Side-chain swaps in a minibinder against an Aspergillus C6 finger domain protein

The target was a C6 finger domain protein from Aspergillus.

Target sequence: MLRGRYMIANFHIGRPYLYKALRIPQHITDHDLEQMRNGLRHAMDWPPVGGIFRKMKSCIPIKFAFCSQFFGQVLLFYCISHHPDPRLRKTLPVGWERWTDEMLRFLEDCAPFSPAVAKDLELLQLLR

Starting binder sequence: MSKQEQAKLIAIAFANSDLVSSLISFVINGDGDPEESKSRQLEALKKKFPDNFEDLKYRVESIWDDLRRSYQP

Folding the sequences together gives this model.
């Protein structure tokens, strides 16, 4: 619980730099790139918090909130990975592809019980 | 992908951070009214992301429907 709030807060610190970089990359400084890189590292600090939740027969409310969190983080990684500016693509942390695949598996476990998660997963697989 | 599609995906990703914060807060507090919480999110998203609001609205409504079902036995 406390660790989850800490990780959400750290991700929010990097948000303005991520938005600027993805929308107006020509205004990006080396400082902005470093802040972006740090924010992406924090996004990957989500351990498989739902290890216990992943094995549940049916989804509980908190599990749906985690599905939404992971969807947004994976979507950002894919947007960066497909971005035409190589400076942005190089901010992706080592291990990001494996991490995103693990998050897709978490969504796959929830998708049979959630039309919203199934739709999110479909979009991510299309972008992958 | 087109610039318009890329801009839409970026908007969804950033709107999603606000959505998640509200969802986690609602779940942890446990005593909120889901319709009131959803309405506040939609109002905030319409202000912040007006050009993408219809796509965001559809997603928010879907997620809240799923969340409400998860409380039922």
């Amino acid at each position: 619980m406390l660790r989850g709030r800490y990780m959400i807060a750290n991700f929010h610190i990097g948000r303005p730099y991520l938005y600027k970089a993805l929308r107006i990359p020509q205004h990006i400084t080396d400082h902005d790139l470093e802040q972006m890189r740090n924010g992406l590292r924090h996004a990957m600090d989500w351990p498989p918090v739902g290890g216990i939740f992943r094995k549940m027969k049916s989804c509980i409310p908190i599990k749906f909130a985690f599905c939404s969190q992971f969807f947004g983080q994976v979507l950002l990684f894919y947007c960066i990975s497909h971005h035409p500016d190589p400076r942005l693509r190089k901010t992706l942390p080592v291990g990001w592809e494996r991490w995103t695949d693990e998050m897709l598996r978490f969504l796959e476990d929830c998708a049979p019980f959630s039309p919203a998660v199934a739709k999110d997963l479909e979009l991510l697989q299309l972008l992958r | 992908m087109s610039k318009q599609e890329q801009a839409k995906l970026i908007a969804i990703a950033f709107a999603n951070s606000d959505l998640v914060s509200s969802l986690i807060s609602f779940v942890i507090n446990g005593d909120g009214d889901p319709e009131e919480s959803k309405s506040r999110q939609l109002e905030a998203l319409k202000k912040k992301f007006p050009d993408n609001f219809e796509d965001l609205k559809y997603r928010v409504e879907s997620i809240w429907d799923d969340l409400r079902r998860s409380y039922q036995p």

All structures and outcomes were computed rather than measured, with each effect judged by comparing predicted interfaces.

The first candidate changed binder Arg59 to Ile. In helix 3, the arginine had rested against target Phe71 and formed a salt bridge with target Asp120. With this swap in place, the binder was predicted to fall far short of the starting design. No reliable bound arrangement emerged, plausibly because isoleucine lacks arginine's reach and charge. Arg59 stayed.

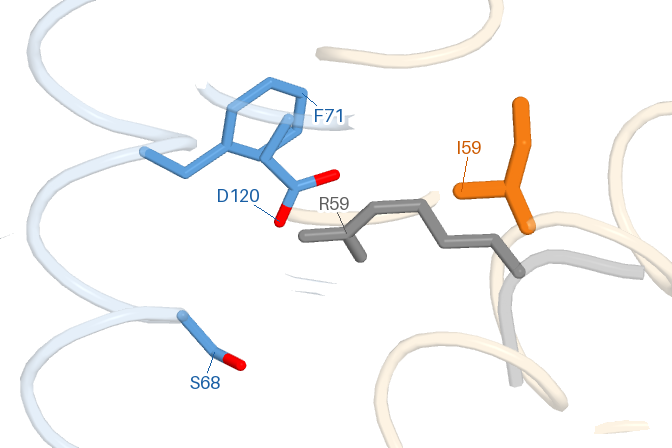
Binder Arg59 (gray) to Ile (orange), overlaid on the earlier pose, with target Ser68, Phe71 and Asp120 in blue. Each close-up shows one of several predicted models, with close polar atoms joined by dashes; the text follows the consensus of the predictions, so the two can differ.

Next came binder Ser17 to Glu, in helix 1, where serine had touched target Arg15. Predicted binding improved, and the swap was kept. Glutamate formed a salt bridge with that arginine and also reached target Phe11, suggesting that both its charge and its length suited the site.

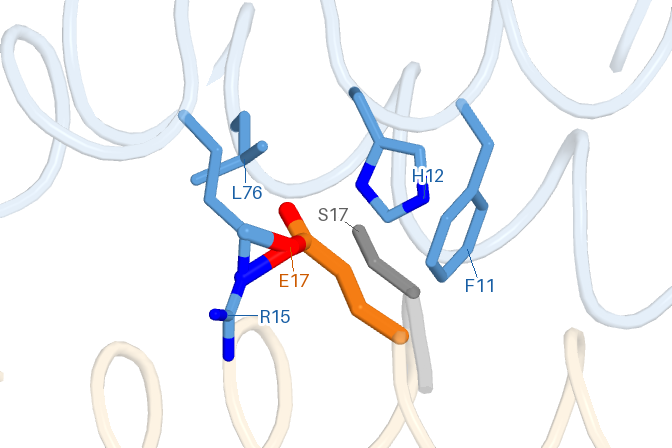
Binder Ser17 to Glu, near target Phe11, His12 and Arg15.

Binder Asp66 to Tyr replaced a helix 3 residue hydrogen-bonded to target Ser114 and the backbone of target Ala116. The prediction: a far worse binder, so Asp66 remained. The candidate could not be placed with confidence, probably because a bulky ring could not reproduce the carboxylate's hydrogen bonds.

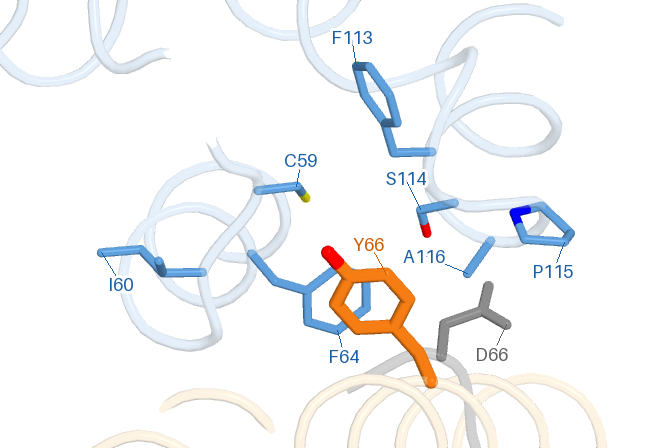
Binder Asp66 to Tyr, near target Phe64, Ser114 and Ala116.

Binder Val27 to Leu was paired with Ser70 to Asp. Both original residues had touched target Pro61, and the valine also met target Ile62. Applied to the best design so far, the pair strongly disfavored predicted binding and was dropped. Both replacements still reached the proline, but binder Leu27 missed target Ile62, and binder Asp66 lost its hydrogen bond to target Ala116. Either swap might have disturbed the fit.

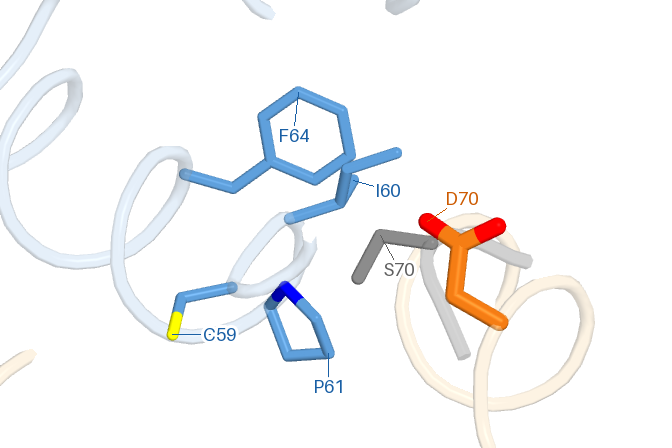
Binder Ser70 to Asp, near target Pro61 and Phe64.

Binder Arg59 to Gly removed the side chain that met target Phe71 and Asp120. Once glycine was in the sequence, expected affinity was far lower, and the swap was rejected. The binder found no convincing position, probably for want of the arginine's packing and salt bridge; glycine may also have loosened the helix.

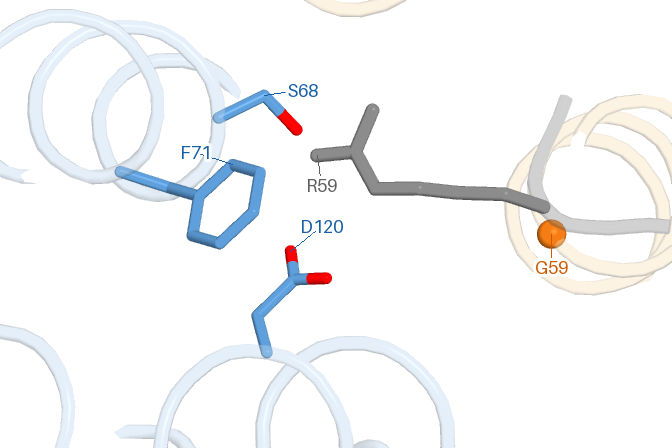
Binder Arg59 to Gly, overlaid on the earlier pose, near target Ser68, Phe71 and Asp120.

Binder Asn29 to Asp altered a helix 1 residue with no consistent target contact. With aspartate in place, the target was predicted to be engaged about as well as before, and Asn29 was retained. The aspartate only grazed target Arg5, while binder Glu17 gained contact with target His12. The added charge was perhaps too peripheral to matter.

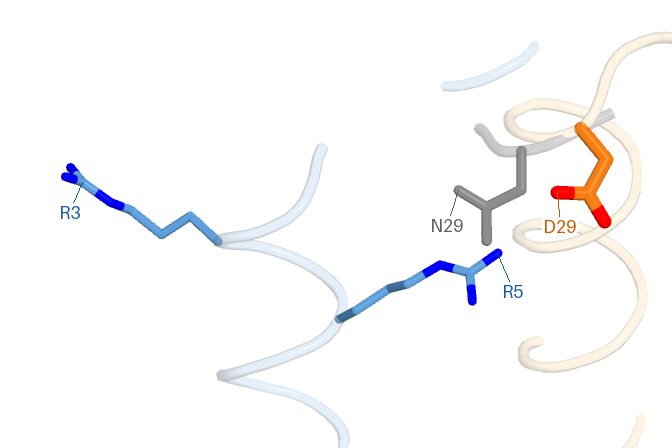
Binder Asn29 to Asp, near target Arg3 and Arg5.

Binder Arg59 to Trp put an aromatic ring where arginine had met target Phe71 and Asp120. In the prediction, this candidate greatly underperformed the best design so far and was discarded. Its placement was uncertain, suggesting that bulk could not substitute for a flexible, positively charged side chain.

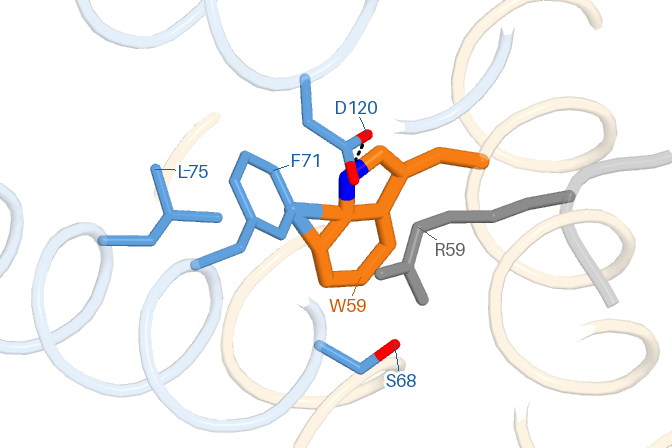
Binder Arg59 to Trp, near target Phe71, Leu75 and Asp120.

Another candidate combined binder Met1 to Leu, Ile10 to Val and Glu17 to Ser. On the target, methionine had touched His82, isoleucine Leu22, and glutamate Phe11 and Arg15. Modelled binding suffered, and none of the swaps was kept. Leucine merely brushed target Leu127, valine met target Leu22 and Cys79, and serine touched target Arg15 without a salt bridge. Losing that bridge probably contributed, given the earlier result for Ser17 to Glu alone.

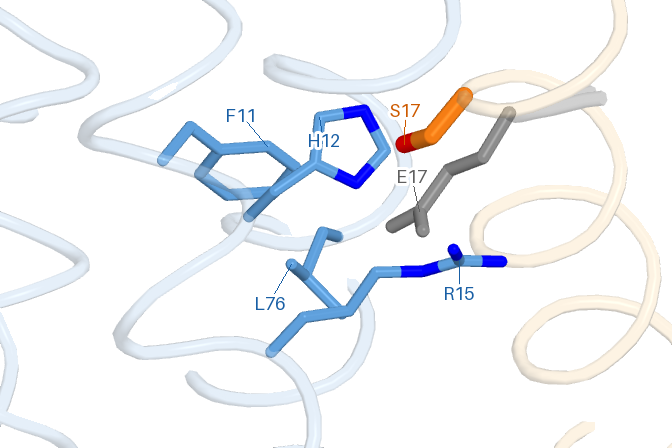
Binder Glu17 to Ser, near target Phe11, His12 and Arg15.

Binder Ala13 to Phe enlarged a helix 1 residue lying against target Leu75 and Leu76. The computed result: a better binder, which became the best design so far. The ring lay against target Gly72 and Leu76, perhaps filling space left by glycine's lack of a side chain. Neighboring binder Phe14 meanwhile lost contact with target Arg15 and Leu18.

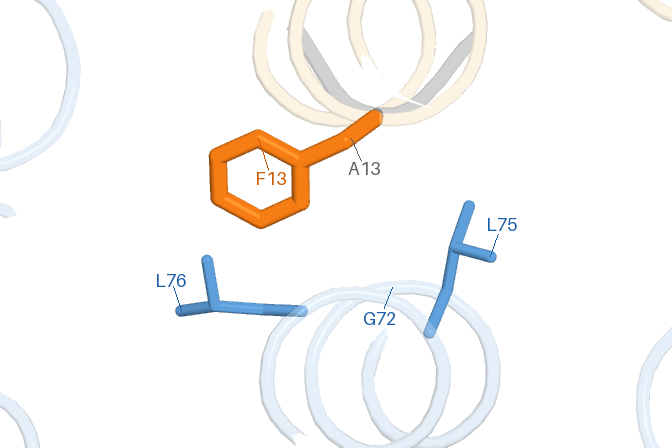
Binder Ala13 to Phe, near target Gly72, Leu75 and Leu76.

Binder Ile63 to Thr changed a helix 3 residue that sat against target Ala116. Applied to the best design so far, it was roughly neutral for predicted binding and was not adopted. Threonine only skimmed target Ser68 and Ala116. Binder helix 1 lost some packing, but binder Asp55 gained a salt bridge with target Lys119, so gains and losses may have balanced.

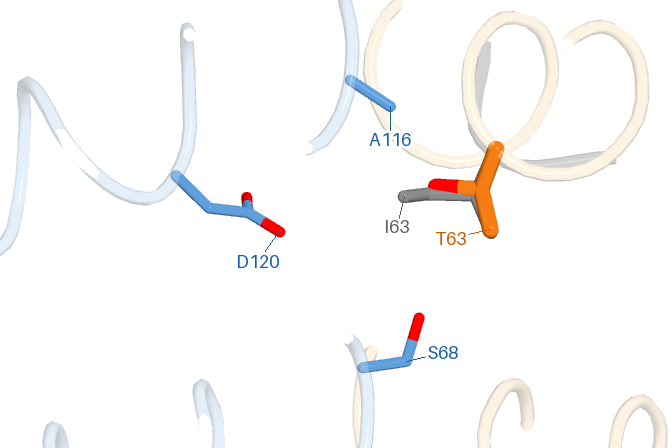
Binder Ile63 to Thr, near target Ser68, Ala116 and Asp120.

Binder Phe13 to Ala, Phe14 to Glu and Ile28 to Glu came together. On the target, the first ring had touched Gly72 and Leu76, the second Tyr19 and Leu22, and the isoleucine Gly4 and Ile62. Once these swaps were in the sequence, predicted affinity was higher, and all were carried forward.

Binder Ala13 met target Leu75 and hydrogen-bonded through its backbone to target Tyr19. Binder Glu14 lay against that tyrosine and formed a salt bridge with target Arg23, while binder Glu28 only brushed target Gly4 and Ile8. Binder Glu17 also gained a hydrogen bond to the tyrosine. This polar network may have outweighed the loss of the previously helpful Phe13, although no single swap could be credited.

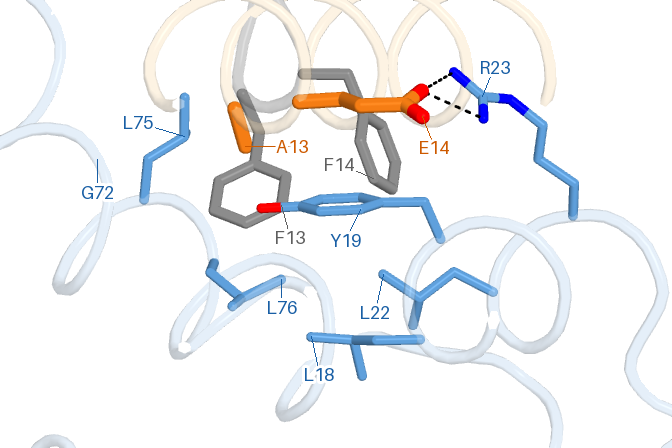
Binder Phe13 to Ala and Phe14 to Glu, near target Tyr19, Arg23, Leu75 and Leu76.

Binder Arg59 to Glu was combined with Ser70 to Ala. The arginine had engaged target Phe71 and Asp120, and the serine target Pro61 and Phe64. With both swaps in place, predicted engagement of the target was far worse, and neither was kept. Alanine held only the Phe64 contact. Glutamate formed a salt bridge with target Lys119 but sat near the negative Asp120, making repulsion a likely contributor, though the swaps were not separated.

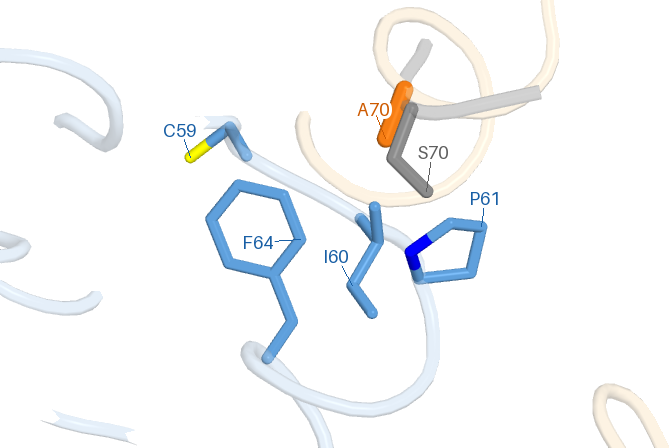
Binder Ser70 to Ala, near target Pro61 and Phe64.

The next candidate carried binder Ser62 to Gly, Asp66 to Glu and Tyr71 to Gln. Serine had grazed target Ala116, aspartate had hydrogen-bonded to target Ser114 and Ala116, and tyrosine had leaned on target Pro61. With these swaps in place, the binder was predicted to roughly match the best design so far, which stood unchanged. Glutamate preserved the hydrogen bonds and touched target Phe64, while glycine and glutamine made only glancing contacts. Retaining a carboxylate probably explained why binder position 66 tolerated this change.

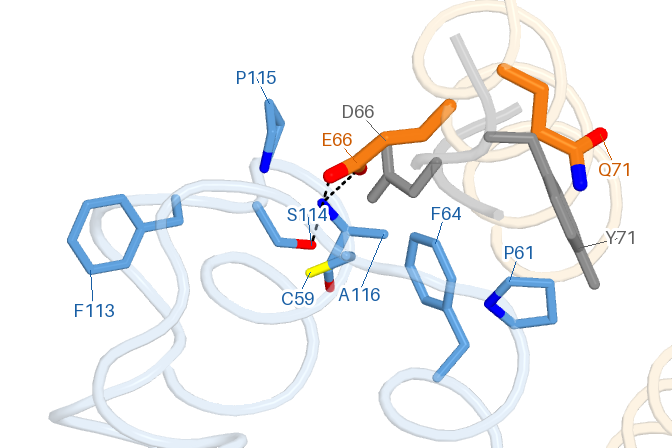
Binder Asp66 to Glu and Tyr71 to Gln, near target Pro61, Phe64, Ser114 and Ala116.

Binder Asn16 to Ala and Val20 to Ala shortened side chains in helix 1. Asparagine had hydrogen-bonded to the backbone of target Ser68, and valine had touched target Ser68 and Gln69. Computed binding improved, and both swaps were kept. Binder Ala16 hydrogen-bonded through its own backbone to target Ser68 and met target Phe71, while binder Ala20 kept valine's partners. Small, helix-favoring residues may together have let the helix settle more snugly.

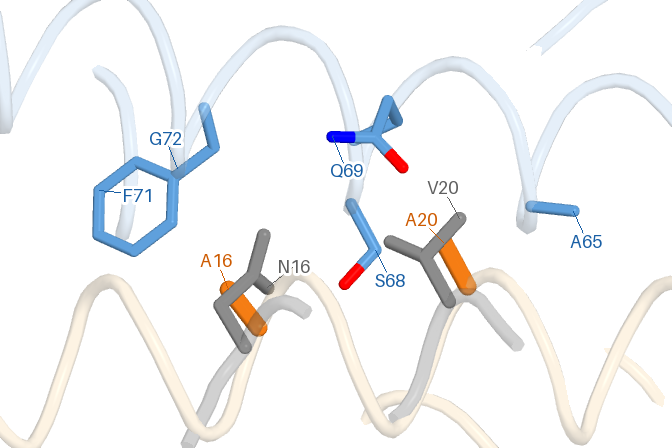
Binder Asn16 to Ala and Val20 to Ala, near target Ser68, Gln69 and Phe71.

Binder Leu23 to Val changed a helix 1 residue nestled against target Phe64 and Ala65. The prediction: a much worse binder, so Leu23 stayed. Valine reached only the alanine, and among other shifts binder Glu28 lost a hydrogen bond to the backbone of target Gly4. Shorter and branched nearer the backbone, valine probably could not span the gap to the aromatic ring.

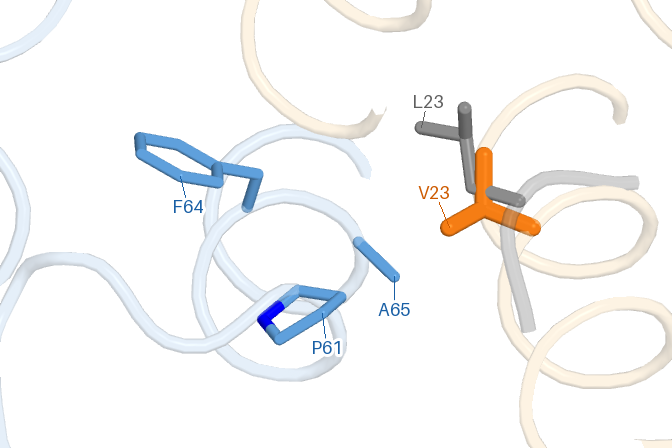
Binder Leu23 to Val, near target Pro61, Phe64 and Ala65.

Binder Ala20 to Ile, Tyr58 to Ser and Arg59 to Asn were tried together. On the target, alanine had touched Ser68 and Gln69, tyrosine Lys119, and arginine Ser68, Phe71 and Asp120. Applied to the best design so far, the set heavily disfavored predicted binding and was rejected. No dependable complex emerged to show why. Losing the arginine was a likely cause, given its single swaps, but the other changes may have contributed.

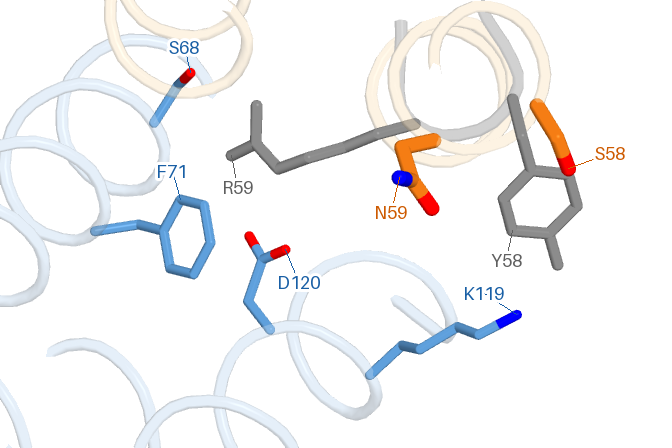
Binder Arg59 to Asn and Tyr58 to Ser, overlaid on the earlier pose, near target Ser68, Phe71, Lys119 and Asp120.

The best design overall carried Phe14 to Glu, Asn16 to Ala, Ser17 to Glu, Val20 to Ala and Ile28 to Glu. Its interface was modelled with confidence, and it was predicted to bind far better than the starting design.

Final binder sequence: MSKQEQAKLIAIAEAAEDLASSLISFVENGDGDPEESKSRQLEALKKKFPDNFEDLKYRVESIWDDLRRSYQP

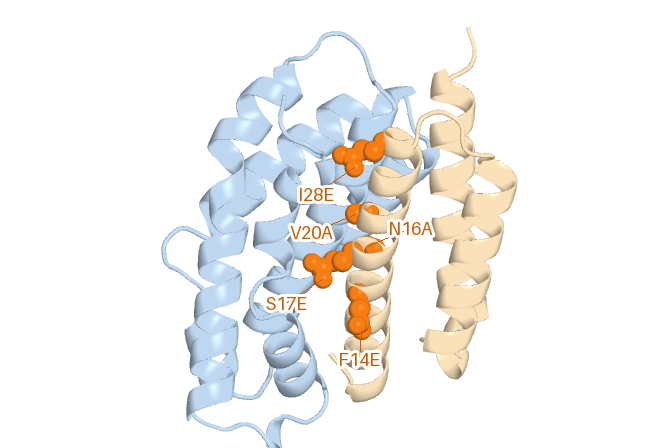
The final complex, with the target pale blue, the binder pale orange and side chains that differ from the start as orange spheres.

Against this target, the predictions favored an interface carried by binder helices 1 and 3. In helix 3, they favored Arg59 against target Ser68, Phe71 and Asp120, as every candidate lacking it fared far worse. They also favored a carboxylate at binder position 66 to accept hydrogen bonds from target Ser114 and the Ala116 backbone.

In helix 1, the predictions favored binder Glu17 opposite target Arg15, and binder Leu23 reaching target Phe64. Alanines at binder positions 16 and 20, facing target Ser68, were supported only as a pair. Binder Glu14, opposite target Arg23, and binder Glu28 were likewise supported only within a group. Hydrophobic binder residues 9, 12 and 13 covered target Leu75, and position 13 accepted either alanine or phenylalanine. The changes to avoid, on these predictions, were replacing binder Arg59, putting tyrosine at 66, shortening Leu23 to Val, giving up the glutamate at 17, and combining leucine at 27 with aspartate at 70.